A binder to this site on a bacterial phage integrase faces a mixed chemical problem. Exposed aromatic and aliphatic side chains on the helices lie among acidic and basic groups, so covering the greasy surface also means accommodating charges. Everything here, from structures to binding outcomes, is computed rather than measured.

Target sequence: MKQYHDKLKAELWKRDRIKEIPKTWKEAVIRWFDEMQHKRSLIDDQWHVKWLNKYFSHLYLTEISKDLIDEIAKKREDEDVAPASVNCLLAFIRSVLRKAANKWARMM

Starting binder, a nanobody: QVQLQESGGGLVQAGGSLRLSCAASGNRRYLAELGWYRQAPGKEREFVAAINRPGDTMYADSVKGRFTISRDNAKNTVYLQMNSLKPEDTAVYYCASGMGEYWGQGTQVTVSS

Predicted starting complex, target first:
Amino acid sequence: MKQYHDKLKAELWKRDRIKEIPKTWKEAVIRWFDEMQHKRSLIDDQWHVKWLNKYFSHLYLTEISKDLIDEIAKKREDEDVAPASVNCLLAFIRSVLRKAANKWARMM
Amino acid sequence: QVQLQESGGGLVQAGGSLRLSCAASGNRRYLAELGWYRQAPGKEREFVAAINRPGDTMYADSVKGRFTISRDNAKNTVYLQMNSLKPEDTAVYYCASGMGEYWGQGTQVTVSS
């Protein structure tokens, strides 16, 4: 006998995962924007996300190492941009990762 | 130091088009990202569009599909093609560099019904 009940359980389980801990950079950024409501900084942060998509979009958070962040800083510097632009990009990355470590990690 | 000079503003009827230009000069580090903002009377300045040196673009939702930002890196000039203009687009349009470190003087765009 096929269990129609098992399909329903699977659908309910998917719904309950709405509050699942972000495991990828993209999921973390989505949750970060949902939890951070800054009018002016949202445009700058959206720009950072657009730039970072080339490097981070498919990475798990565990793959974002200090060495990778140093490489990202150098790549941004090599684009001949103002020092503040590099610092703001790094601050954004750290804000996302700090939120994951401090607020979300206990759910892991 | 950066200087930004806007041009191309004016009076246009609803549904019409205008092309704004921003001539930029100075320290190229601040010219990596260039953008347009606008301010209507009695309102706060709002983001319109931005473009970086490789040509990636970003737009406010209110102008997507109607406005196109572009740049000529050889001339350090940024353009805003504004189509299907509405009275709500009436504002002073400002060119800005970097993270808002430098601003032009603004150019008036007036869209009549």

Residues are numbered sequentially along each chain, not by an antibody scheme. Every mutation is in the binder, and the starting sequence is the first working design.

## Variant 1: positions 28 and 51

Tyrosine goes in place of Arg28 in CDR1, and proline in place of Ile51 in CDR2. The arginine forms a salt bridge with target Asp80, while the isoleucine only grazes target Trp47. The pair is expected to reduce affinity, and no reliable pose emerges. Lost charge or a proline-strained backbone could be responsible.

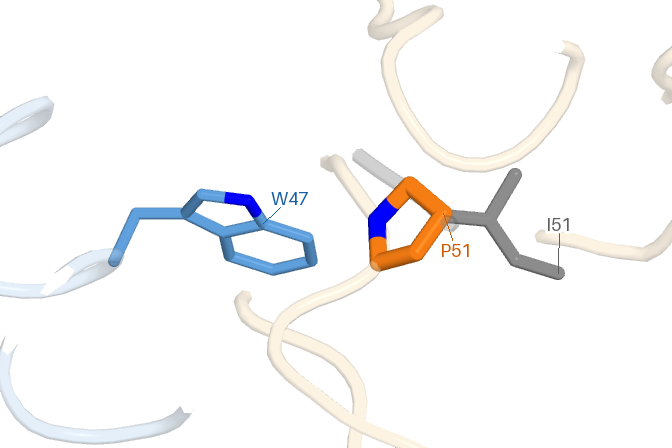
Proline in place of Ile51 near target Trp47, overlaid on the earlier pose, with the old side chain gray, the new one orange and target residues blue. These views use one predicted model apiece and draw its polar contacts as dashes; only those that persist from model to model count as bonds in the text.

## Variant 2: position 29

Aspartate goes in place of Arg29, a CDR1 residue that lies against target Asp80 and Val81, pairs with the Asp80 charge and shares a backbone hydrogen bond with target Ala82. This variant is inferior by the score. Its placement is uncertain, plausibly because one carboxylate now faces another.

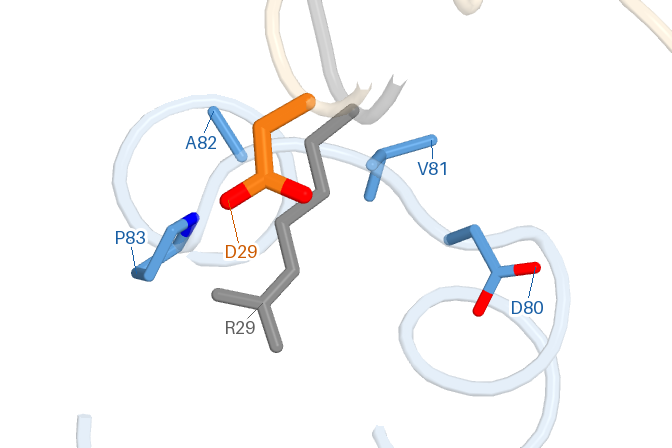
Aspartate in place of Arg29, with target Asp80, Val81, Ala82 and Pro83.

## Variant 3: positions 29 and 58

Leucine in place of Arg29, the partner of target Asp80, comes with arginine in place of Met58, which rests in CDR2 against target Ile43, Gln46 and Trp47. Affinity is expected to fall, and the complex cannot be modelled with confidence. Removing a salt bridge and putting charge on a greasy patch may both cost something.

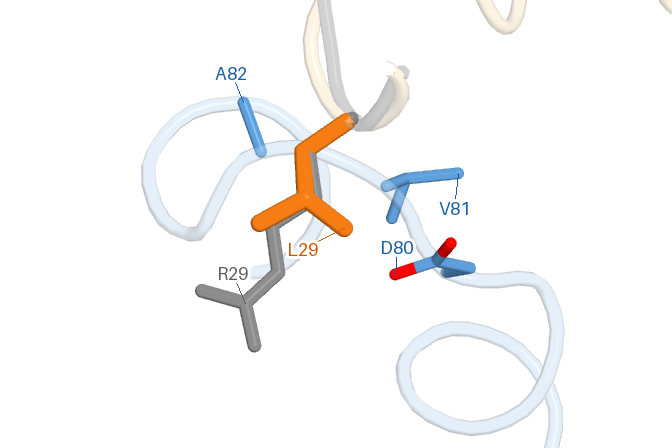
Leucine in place of Arg29, overlaid on the earlier pose beside target Asp80, Val81 and Ala82.

## Variant 4: position 98

Tryptophan goes in place of Gly98, a CDR3 residue with no stable target contact. The mutation is expected to enhance affinity and enters the working design. The indole lies against target Ile43, Asp44 and Trp47 and hydrogen bonds to Asp44, probably filling space that glycine leaves empty. Binder Glu33 gains hydrogen bonds to target Trp47 and Ser85, while binder Met99 shifts from target Asp44 to Ala84.

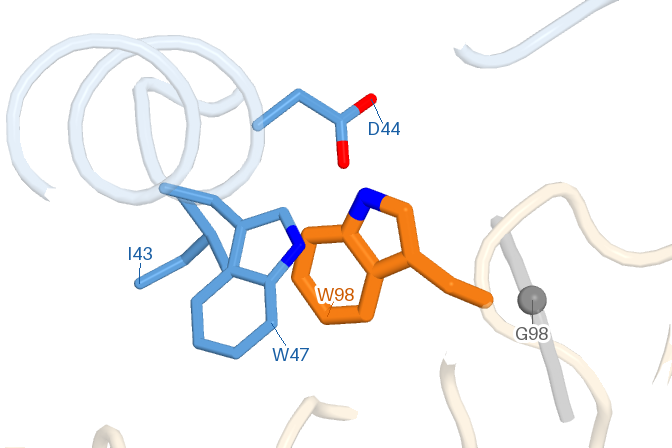
Tryptophan in place of Gly98, with target Ile43, Asp44 and Trp47.

## Variant 5: position 53

In CDR2, leucine goes in place of Arg53, which hydrogen bonds to the backbone of target Glu79. By the score, the result is far inferior. No dependable pose is found, perhaps because leucine offers this acidic stretch neither a side-chain donor nor a positive charge.

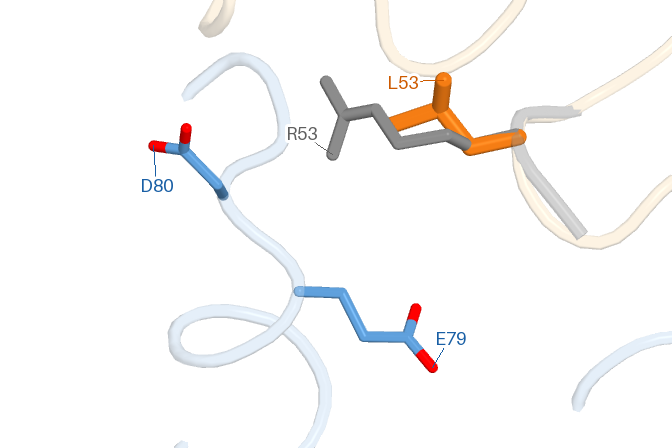
Leucine in place of Arg53, overlaid on the earlier pose near target Glu79 and Asp80.

## Variant 6: position 33

Glutamine goes in place of Glu33 in CDR1. The glutamate touches target Trp47, hydrogen bonds to it and to Ser85, and forms a salt bridge with target Arg76. A large reduction in affinity is expected, and the binding mode is unresolved. Since glutamine keeps nearly the same shape, the negative charge is probably what matters.

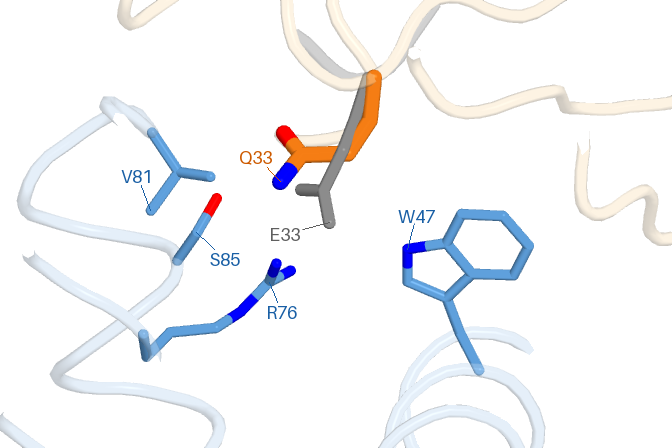
Glutamine in place of Glu33, overlaid on the earlier pose with target Trp47, Arg76, Val81 and Ser85.

## Variant 7: positions 51 and 53

Glutamine in place of Ile51, at the fringe of target Trp47, accompanies proline in place of Arg53, the donor to target Glu79. The combination is far inferior by the score and yields no trustworthy pose. Losing Arg53 may suffice, as in variant 5, though either mutation could also distort CDR2.

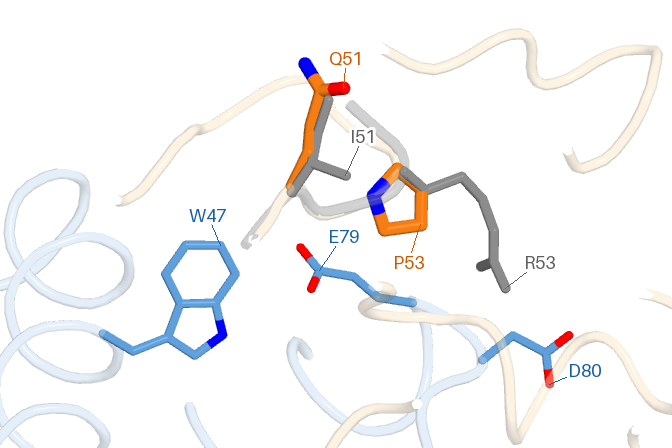
Proline in place of Arg53 and glutamine in place of Ile51, overlaid on the earlier pose with target Trp47, Glu79 and Asp80.

## Variant 8: position 28

Serine goes in place of Arg28, which pairs with target Asp80. This is expected to reduce affinity sharply. With the pose uncertain, the simplest inference is that a short neutral side chain cannot replace the salt bridge, which tyrosine also gives up in variant 1.

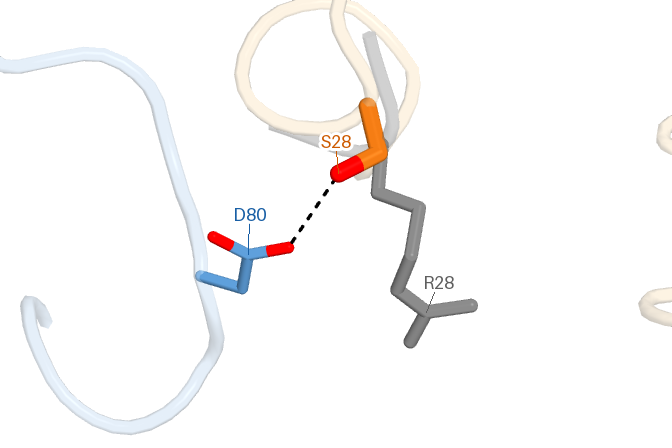
Serine in place of Arg28, with target Asp80.

## Variant 9: positions 50 and 100

Phenylalanine goes in place of Ala50 in CDR2, and arginine in place of Gly100 in CDR3. The alanine touches target Trp47, and the glycine has no lasting contact. Superior by the score, this variant becomes the working design. Phe50 covers target Ile43 as well as Trp47, and Arg100 forms a salt bridge with target Asp44, though binder Glu33 no longer lies against Trp47. Added burial and charge pairing may both contribute.

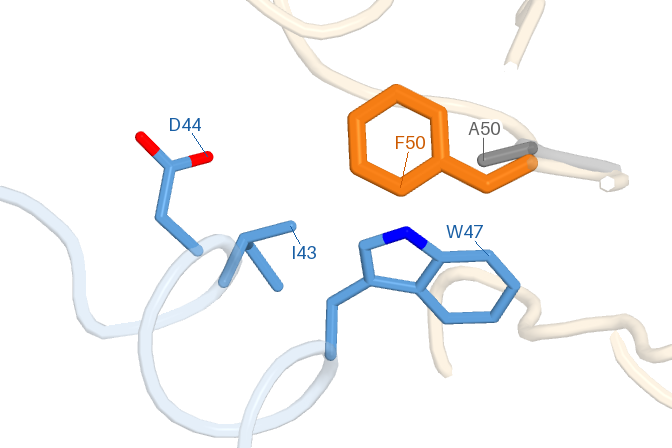
Phenylalanine in place of Ala50, with target Ile43, Asp44 and Trp47.

## Variant 10: positions 33 and 50

Lysine in place of Glu33 is combined with serine in place of Phe50. The glutamate engages target Arg76 and Trp47, and the phenyl ring covers target Ile43 and Trp47. Expected affinity drops steeply, with no credible pose. Repulsion from Arg76 and lost hydrophobic cover are both plausible causes.

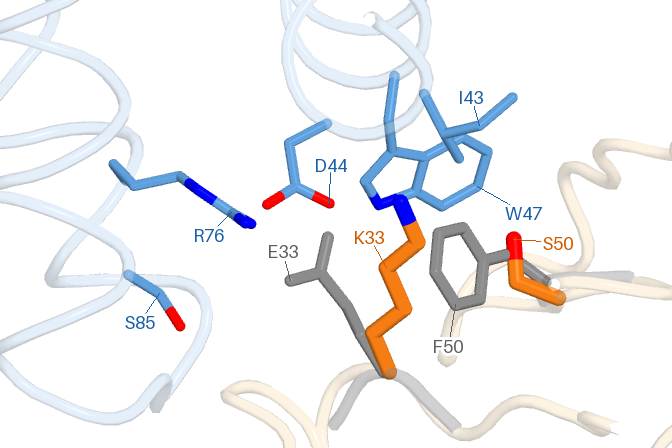
Lysine in place of Glu33 and serine in place of Phe50, overlaid on the earlier pose with target Ile43, Asp44, Trp47, Arg76 and Ser85.

## Variant 11: position 52

Aspartate goes in place of Asn52, a CDR2 residue resting on target Trp47. The score is essentially unchanged, and the working design keeps asparagine. Asp52 makes no persistent contact, suggesting that this touch on Trp47 contributes little.

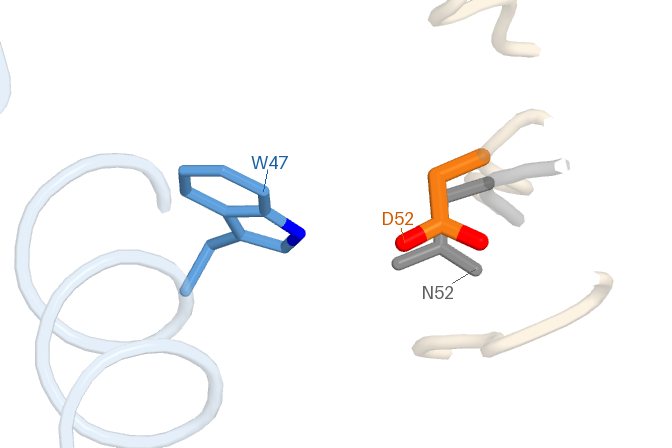
Aspartate in place of Asn52, with target Trp47.

## Variant 12: positions 50 and 100

Alanine in place of Phe50, which covers target Ile43 and Trp47, comes with serine in place of Arg100, the partner of target Asp44. The variant is far inferior by the score and cannot be placed reliably. Both features added in variant 9 are gone, so their shares remain unseparated.

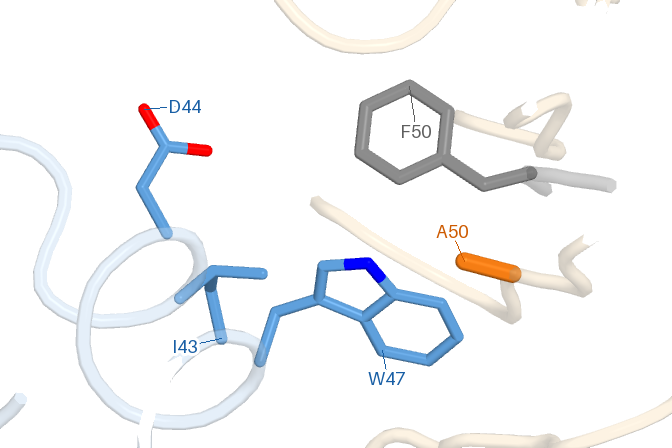
Alanine in place of Phe50, with target Ile43, Asp44 and Trp47.

## Variant 13: position 58

Serine goes in place of Met58, which spans target Ile43, Gln46 and Trp47. The mutation is expected to reduce affinity greatly. Ser58 reaches only Trp47, so this position appears to need a long, nonpolar side chain.

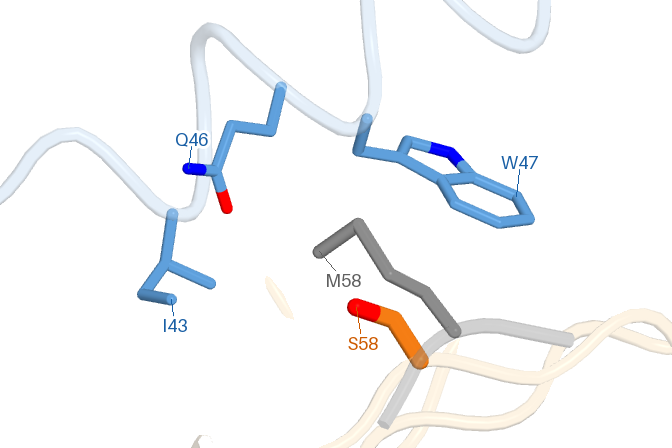
Serine in place of Met58, with target Ile43, Gln46 and Trp47.

## Variant 14: position 99

In CDR3, lysine goes in place of Met99, which now touches target Cys88. Enhanced affinity is expected, and the working design takes the lysine. Lys99 lies along target Ala84 and Cys88 and forms a salt bridge with Asp44, while binder Trp98 also reaches Cys88. Lysine likely preserves methionine's nonpolar contact while adding a complementary charge.

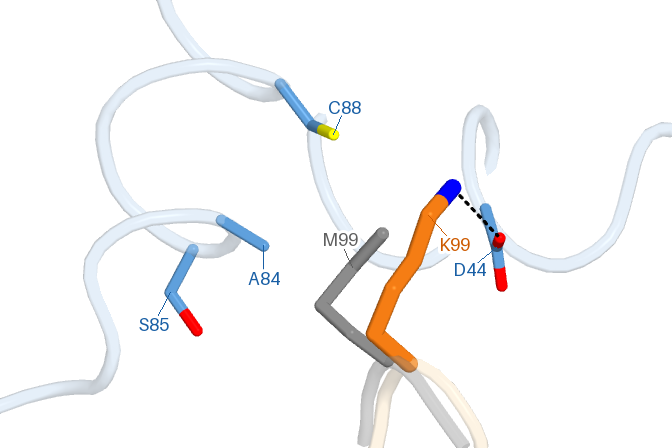
Lysine in place of Met99, with target Asp44, Ala84, Ser85 and Cys88.

## Variant 15: position 100

Alanine goes in place of Arg100, which shares target Asp44 with binder Lys99. The score marks this variant as inferior. Ala100 has no regular contact, binder Phe50 leaves target Ile43, and Lys99 gives up target Ala84 as binder Trp98 gains it. Arg100 therefore seems useful even with a second cation at Asp44.

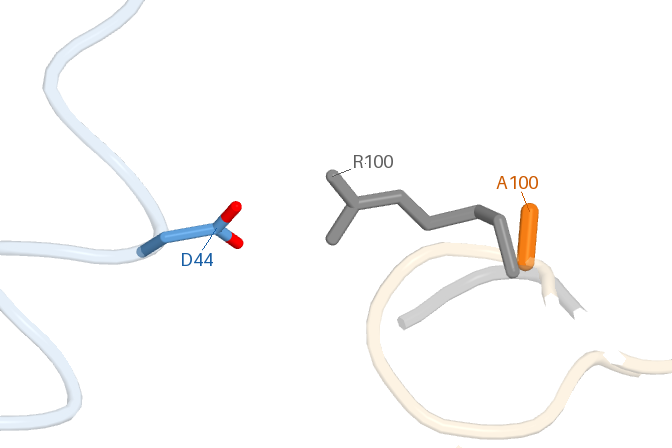
Alanine in place of Arg100, with target Asp44.

## Variant 16: positions 29 and 100

Serine goes in place of Arg29, and lysine in place of Arg100. These arginines pair with target Asp80 and Asp44, respectively. Together the mutations are expected to reduce affinity substantially. Ser29 hydrogen bonds to Asp80 and keeps the backbone bond to target Ala82, but Lys100 finds no steady partner. Binder Glu33 and Arg53 lose hydrogen bonds and Phe50 leaves target Ile43, while binder Asp56 and Trp98 gain contacts. Losing both salt bridges probably loosens the interface, though neither mutation is isolated.

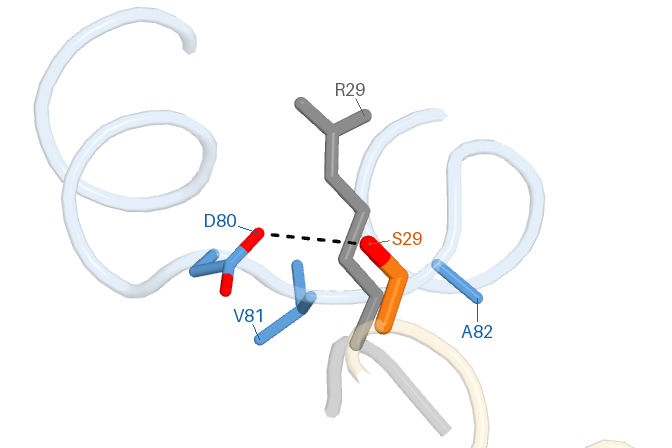
Serine in place of Arg29, with target Asp80, Val81 and Ala82.

## What this target wants

The best design overall is variant 14, carrying Phe50, Trp98, Lys99 and Arg100. It is far superior to the start by the score, and its interface is modelled with confidence.

Final sequence: QVQLQESGGGLVQAGGSLRLSCAASGNRRYLAELGWYRQAPGKEREFVAFINRPGDTMYADSVKGRFTISRDNAKNTVYLQMNSLKPEDTAVYYCASWKREYWGQGTQVTVSS

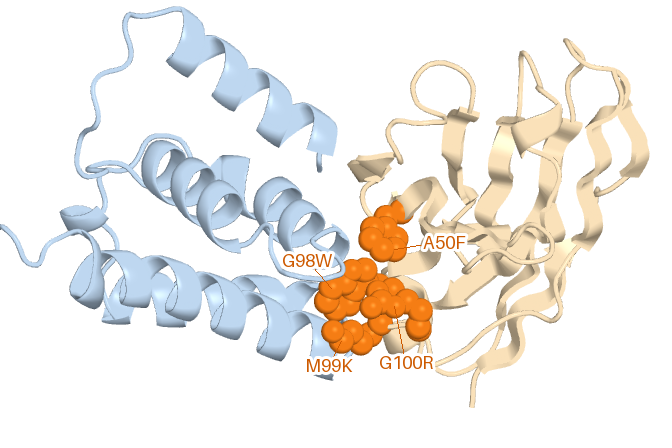
The final complex, with the target pale blue, the binder pale orange and side chains that differ from the start as orange spheres.

The predictions favor large, uncharged side chains around target Ile43 and Trp47: methionine at binder position 58, tryptophan at 98 and, less certainly because it is never changed alone, phenylalanine at 50. Position 52 accepts asparagine or aspartate.

Around that patch they favor matched charges. Binder Arg28 and Arg29 meet target Asp80, Arg53 donates to the backbone of target Glu79 and Asp80, Lys99 and Arg100 meet target Asp44, and Glu33 meets target Arg76. The predictions argue against neutralizing or reversing these charges and against shrinking the side chains that cover the hydrophobic patch.